Editing an antibody Fv against a bacterial DUF2283 domain-containing protein

Target, the DUF2283 domain-containing protein: MEAVKILEKREKIDWEYDKEGDVLYLSIGKPRKATGVDIGQGVIVRYDEKKKEVVGLTVLGVRSKLLENLKKS

Starting Fv, with its heavy chain (HC) and light chain (LC) each numbered sequentially: VH: QVQLVQSGAEVKKPGASVKVSCKAFGYTFTYLDVHWVRQAPGQGLEWVGWIHFYNGNTNYAQKFQGRVTMTRDTSISTAYMELSRLRSDDTAVYYCARLSPFEYDDGIWGQGTMVTVSS VL: DIQMTQSPSSVSASVGDRVTIACRASESVGNRLNWYQQRPGKAPQLLIYAAEYLDSGVPSRFSGSGSGTDFTLTINSLQPEDFATYYCQQLSRKPYTFGGGTKLEIK

All structures and binding outcomes here were computed predictions, not measurements.

Trial 1. The edit was HC Thr30 to Ser, in CDR-H1, where the threonine had no lasting target contact. In the model, it left the binder no more or less sticky than the starting design, which remained the reference, meaning the best design so far. HC Ser30 hydrogen-bonded to target Asp38, and HC Tyr104 settled against target Arg32, but these contacts apparently added little.

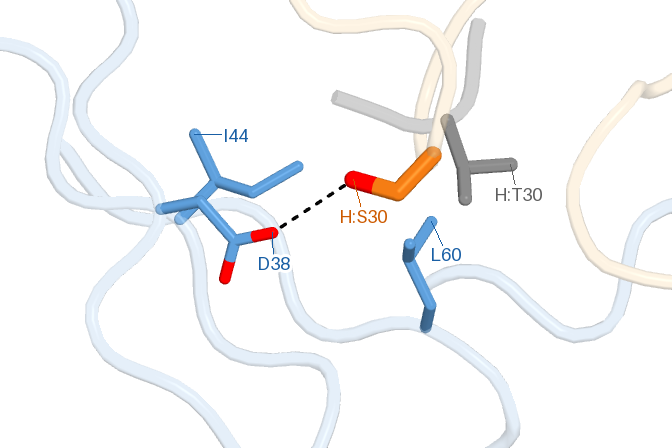
HC Thr30 to Ser near target Asp38, Ile44 and Leu60, with the old side chain gray, the new one orange and target residues blue. In every panel, a dashed line is a polar contact in that particular model; some don't hold up in repeat predictions, and the text doesn't count them.

Trial 2. HC Asn57 to His replaced a CDR-H2 residue that hydrogen-bonded to the backbone of target Glu20. The prediction was no gain and no loss, so the reference stood. Histidine rested against Glu20 instead, while HC Tyr104 reached target Lys33 and LC Tyr53 reached target Lys30. These contacts may have offset the missing hydrogen bond.

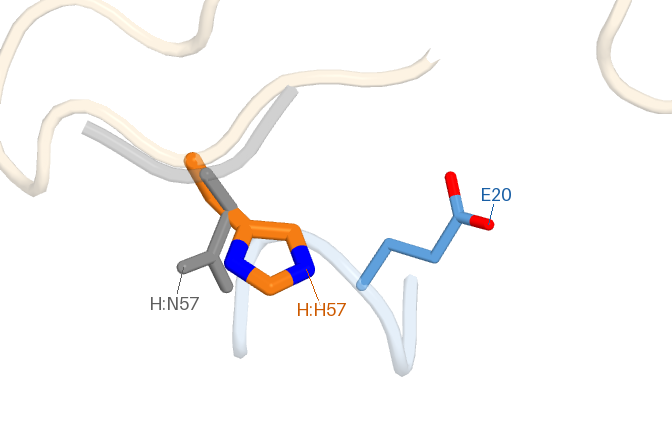
HC Asn57 to His beside target Glu20.

Trial 3. HC Phe102 to Tyr added a hydroxyl to a CDR-H3 ring that lay against the target's strand residues Glu16, Tyr25 and Ser27. Predicted affinity showed no real departure from the reference, and the edit was set aside. Tyrosine kept Glu16 and Tyr25 but left Ser27, while HC Tyr104 met target Arg32 and Lys33. The two rings probably did much the same job.

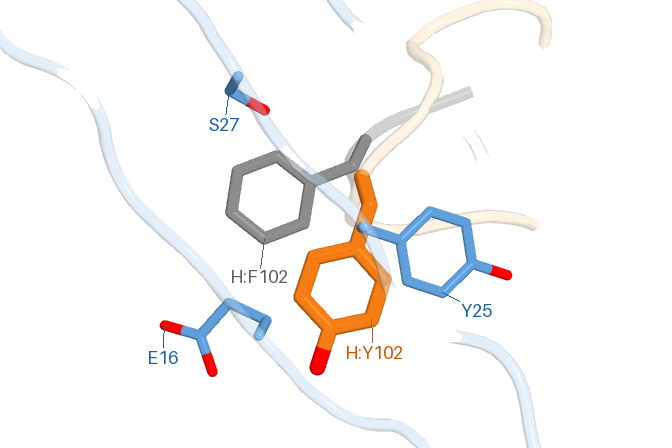
HC Phe102 to Tyr with target Glu16, Tyr25 and Ser27.

Trial 4. HC Glu103 to Asp shortened a CDR-H3 side chain that leaned on target Tyr25 and hydrogen-bonded to target Thr58. The modelled interface was likely about as good as that of the reference, which stayed. Aspartate only grazed target Arg32, Ala34 and Arg46, suggesting that the glutamate's contacts were dispensable.

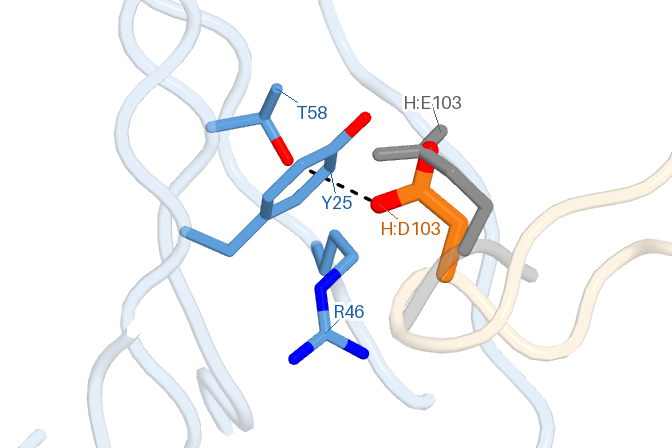
HC Glu103 to Asp with target Tyr25, Arg46 and Thr58.

Trial 5. HC Phe29 to Leu altered a CDR-H1 position with no consistent target contact. The change was computed to be affinity-neutral and was not kept. Leucine did not engage the target either, which probably explains the tie.

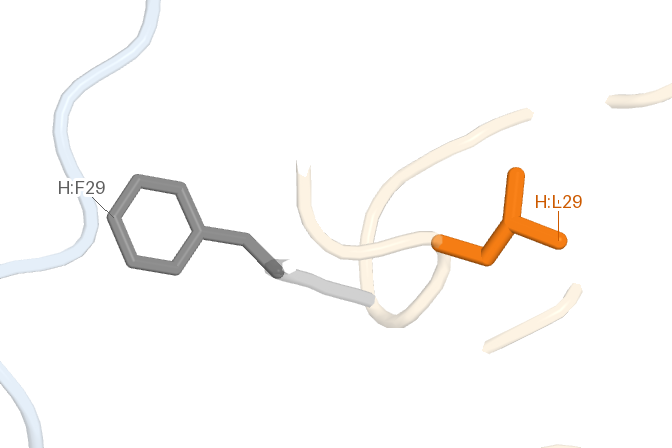
HC Phe29 to Leu, with the earlier binder overlaid on the new pose and no target residue near enough to draw.

Trial 6. HC Leu32 to Ile came together with HC Asn57 to Asp. The leucine, in CDR-H1, had no regular partner, whereas the asparagine bonded to the backbone of target Glu20. The variant was predicted to perform worse than the reference and was discarded. Its placement on the target was too uncertain to read contacts from. A new negative charge near Glu20 could have been repelled, but neither edit was tested alone.

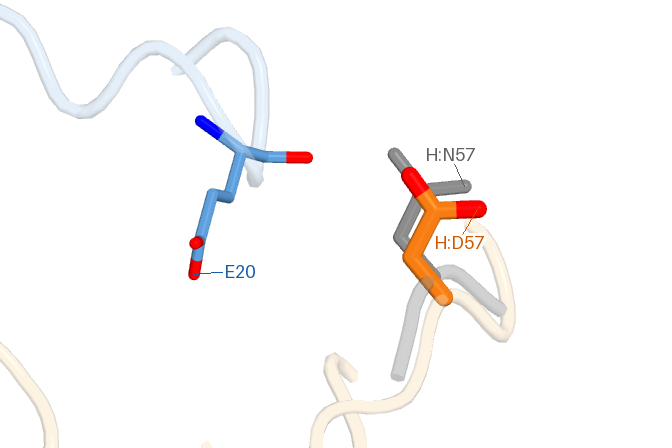
HC Asn57 to Asp beside target Glu20.

Trial 7. LC Lys94 to Arg exchanged a CDR-L3 residue that formed salt bridges with target Asp18 and Glu20. The edit rendered the modelled binder stickier toward the target, and this variant became the reference. Arginine kept both bridges, and HC Tyr104 gained contact with target Arg32. The broad, flat guanidinium group may span two nearby carboxylates more readily than lysine's single amine.

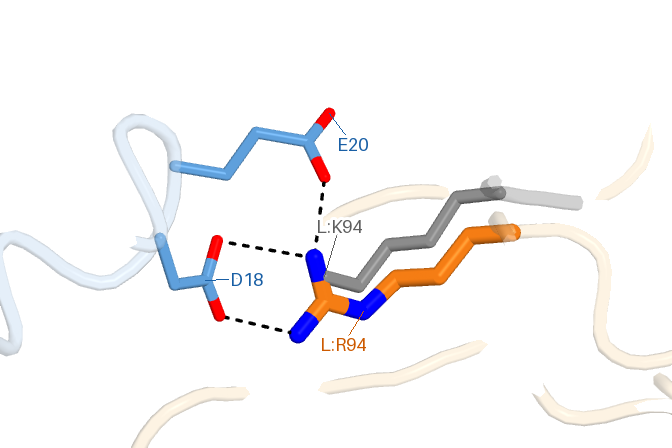
LC Lys94 to Arg with target Asp18 and Glu20.

Trial 8. LC Tyr49 to Asp changed a framework residue that rested on target Pro31 and Lys33. This variant was one to drop, with weaker predicted binding. Aspartate made no lasting contact, and packing was also lost between LC Ala50 and target Pro31 and between HC Glu103 and target Thr58. A short acid evidently could not replace the ring's surface against this loop, even with a lysine nearby.

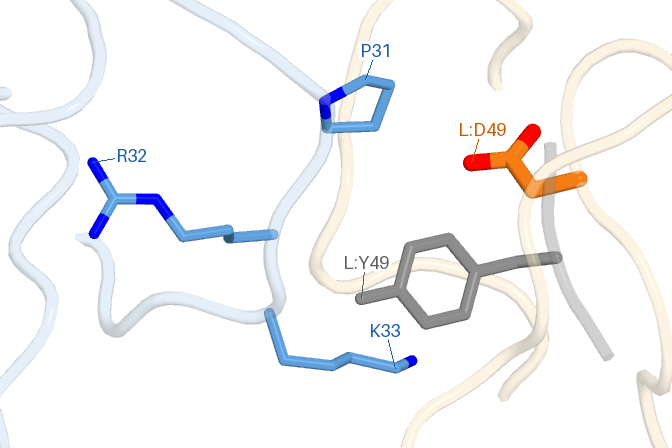
LC Tyr49 to Asp with target Pro31, Arg32 and Lys33.

Trial 9. HC Phe102 to Leu was paired with HC Glu103 to Trp. In the reference, the phenylalanine touched target Glu16 and Tyr25 and made a backbone hydrogen bond to target Arg46; the glutamate contacted target Tyr25, Arg46 and Thr58. Expected affinity was essentially unchanged, and neither edit was retained. Leucine lay against target Asp14, Trp15, Tyr25, Leu26 and Ser27, while tryptophan merely brushed Arg46 and the loop from Pro31 to Lys33. HC Pro101 took up target Glu16 and Tyr25, and LC Arg32 bridged to target Asp14, but HC Tyr104 left target Arg32. Gains and losses seemingly cancelled.

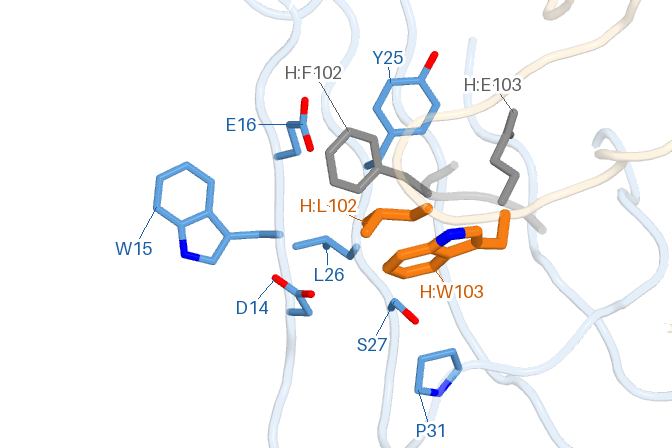
HC Phe102 to Leu and HC Glu103 to Trp, with target Asp14, Trp15, Glu16, Tyr25, Leu26, Ser27 and Pro31.

Trial 10. LC Ala50 to Val and LC Ser56 to Glu both fell in CDR-L2, where the alanine touched target Pro31 and the serine had no stable partner. The predicted interface likely matched that of the reference, so both were left behind. Valine still met Pro31 and glutamate found no partner, so the added bulk and charge appeared to go unused.

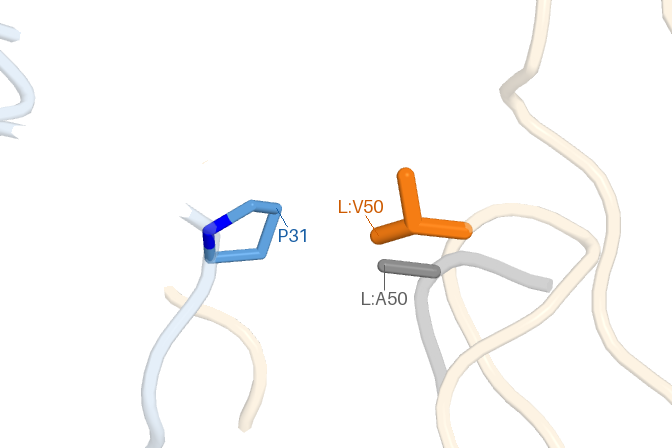
LC Ala50 to Val beside target Pro31.

Trial 11. HC Thr30 to Ser returned alongside HC Phe102 to His. The threonine had no firm contact, while the phenylalanine lay on target Glu16 and Tyr25, its backbone bonded to target Arg46. The pair was computed to be affinity-enhancing, and both edits entered the reference. Serine hydrogen-bonded to target Asp38, histidine kept the old contacts and added a hydrogen bond to Glu16, and HC Tyr104 gained target Lys33. A polar ring may suit this partly charged, partly aromatic patch. However, histidine was never tried alone and serine's earlier tie came on a different reference, so the credit belongs to the pair.

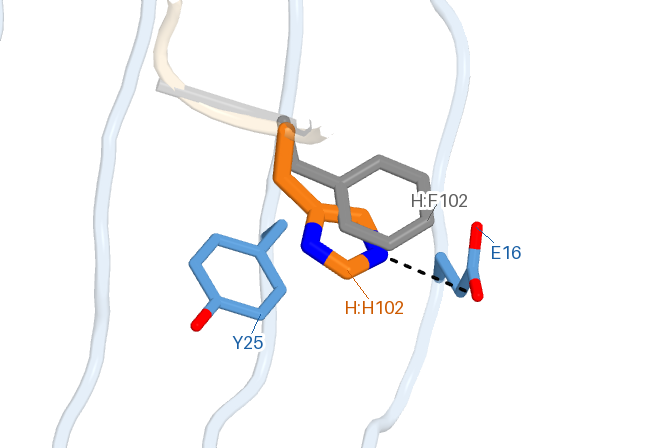
HC Phe102 to His with target Glu16 and Tyr25.

Trial 12. LC Arg94 to Lys put the starting residue back where arginine bridged target Asp18 and Glu20. In the prediction it performed worse than the reference, so arginine stayed. Lysine held only Glu20, HC Trp50 lost target Gly21, and HC His102 lost its backbone bond to target Arg46. Together with trial 7, this suggested that arginine holds the two acids more reliably.

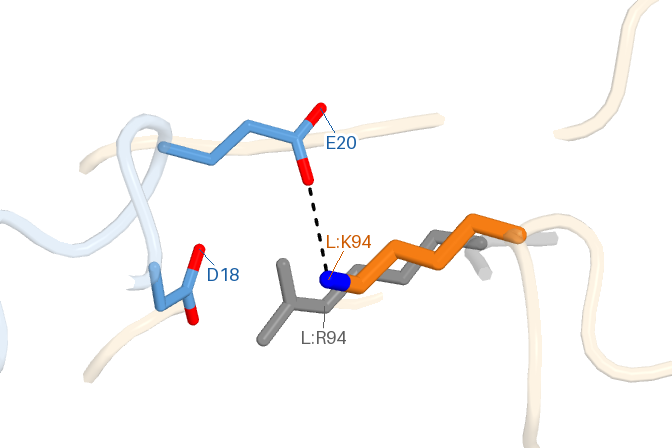
LC Arg94 to Lys with target Asp18 and Glu20.

Trial 13. HC His102 to Leu was combined with HC Asp105 to Met, both in CDR-H3. The histidine engaged target Glu16, Tyr25 and Arg46, while the aspartate only skimmed target Ala34. The edits made the binder less sticky in the model and were rejected. Leucine still touched Glu16 and Tyr25 but lacked the hydrogen bonds to Glu16 and Arg46. Methionine scarcely reached Ala34 and Arg46, and HC Tyr104 lost target Lys33. The missing contacts may have mattered, though neither edit can be blamed alone.

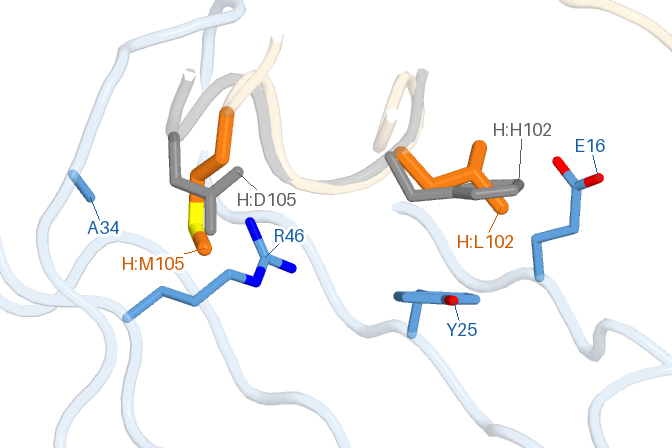
HC His102 to Leu and HC Asp105 to Met, with target Glu16, Tyr25, Ala34 and Arg46.

Trial 14. HC Glu103 to Asp was tried on the current reference, where glutamate lay against target Tyr25 and Arg46 and hydrogen-bonded to target Thr58. Predicted binding neither gained nor lost, and glutamate remained. Aspartate formed a salt bridge with Arg46, perhaps compensating for the old contacts and for a lost hydrogen bond between HC His102 and target Glu16.

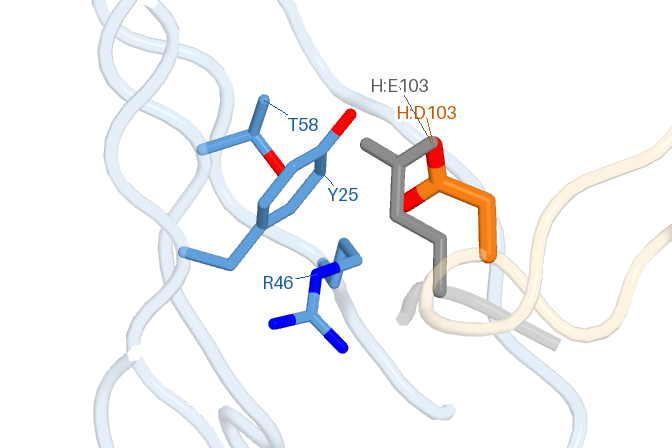
HC Glu103 to Asp with target Tyr25, Arg46 and Thr58.

Trial 15. HC His52 to Leu replaced a CDR-H2 residue that sat against target Gly21 and Val23. Predicted affinity improved over the reference, and the edit was kept. Leucine touched only Gly21, and HC His102 lost its hydrogen bond to target Glu16, so the contacts did not explain the gain. Possibly a nonpolar side chain was less costly to bury there.

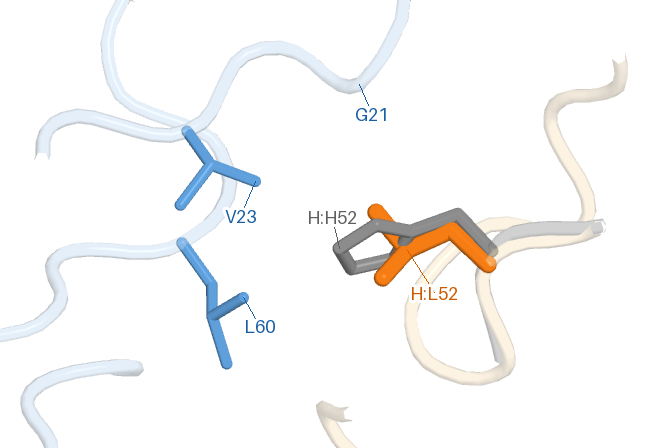
HC His52 to Leu with target Gly21, Val23 and Leu60.

The best design overall combined HC Thr30 to Ser, HC His52 to Leu, HC Phe102 to His and LC Lys94 to Arg. It was predicted to bind far better than the start, with moderate confidence in the modelled interface.

Final design: VH: QVQLVQSGAEVKKPGASVKVSCKAFGYTFSYLDVHWVRQAPGQGLEWVGWILFYNGNTNYAQKFQGRVTMTRDTSISTAYMELSRLRSDDTAVYYCARLSPHEYDDGIWGQGTMVTVSS VL: DIQMTQSPSSVSASVGDRVTIACRASESVGNRLNWYQQRPGKAPQLLIYAAEYLDSGVPSRFSGSGSGTDFTLTINSLQPEDFATYYCQQLSRRPYTFGGGTKLEIK

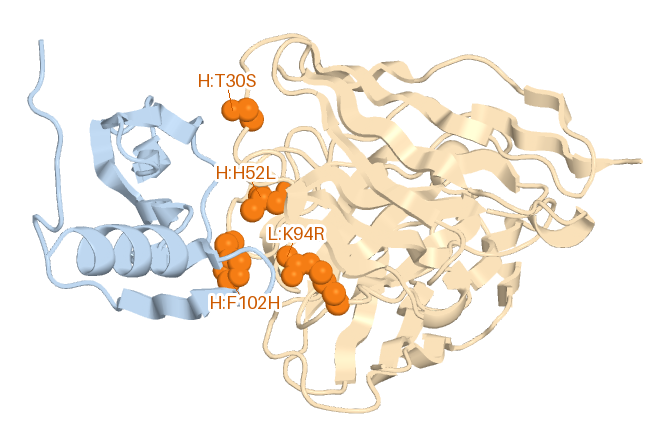
The whole final complex, with the target pale blue, the binder pale orange and side chains that differ from the start as orange spheres.

The predictions favored a binder that complemented the target's charges: LC Arg94, in preference to lysine, at target Asp18 and Glu20, LC Arg32 at target Glu16, and LC Asp55 at target Lys33. The rings of LC Tyr49, LC Tyr53 and HC Tyr104 covered the target loop from Pro31 to Lys33, while HC Tyr31 and Tyr54 met target Leu60. At target Glu20 and Gly21, the favored arrangement was nonpolar packing from HC Trp50 and Leu52, with hydrogen bonds from HC Asn55, Asn57 and Asn59.

HC His102, facing target Glu16 and Tyr25, was favored in company with HC Ser30, although the histidine's side-chain hydrogen bond was not essential. HC position 103 tolerated change. The predictions argued against a short acid in place of LC Tyr49, against HC Ile32 with HC Asp57, and against HC Leu102 with HC Met105.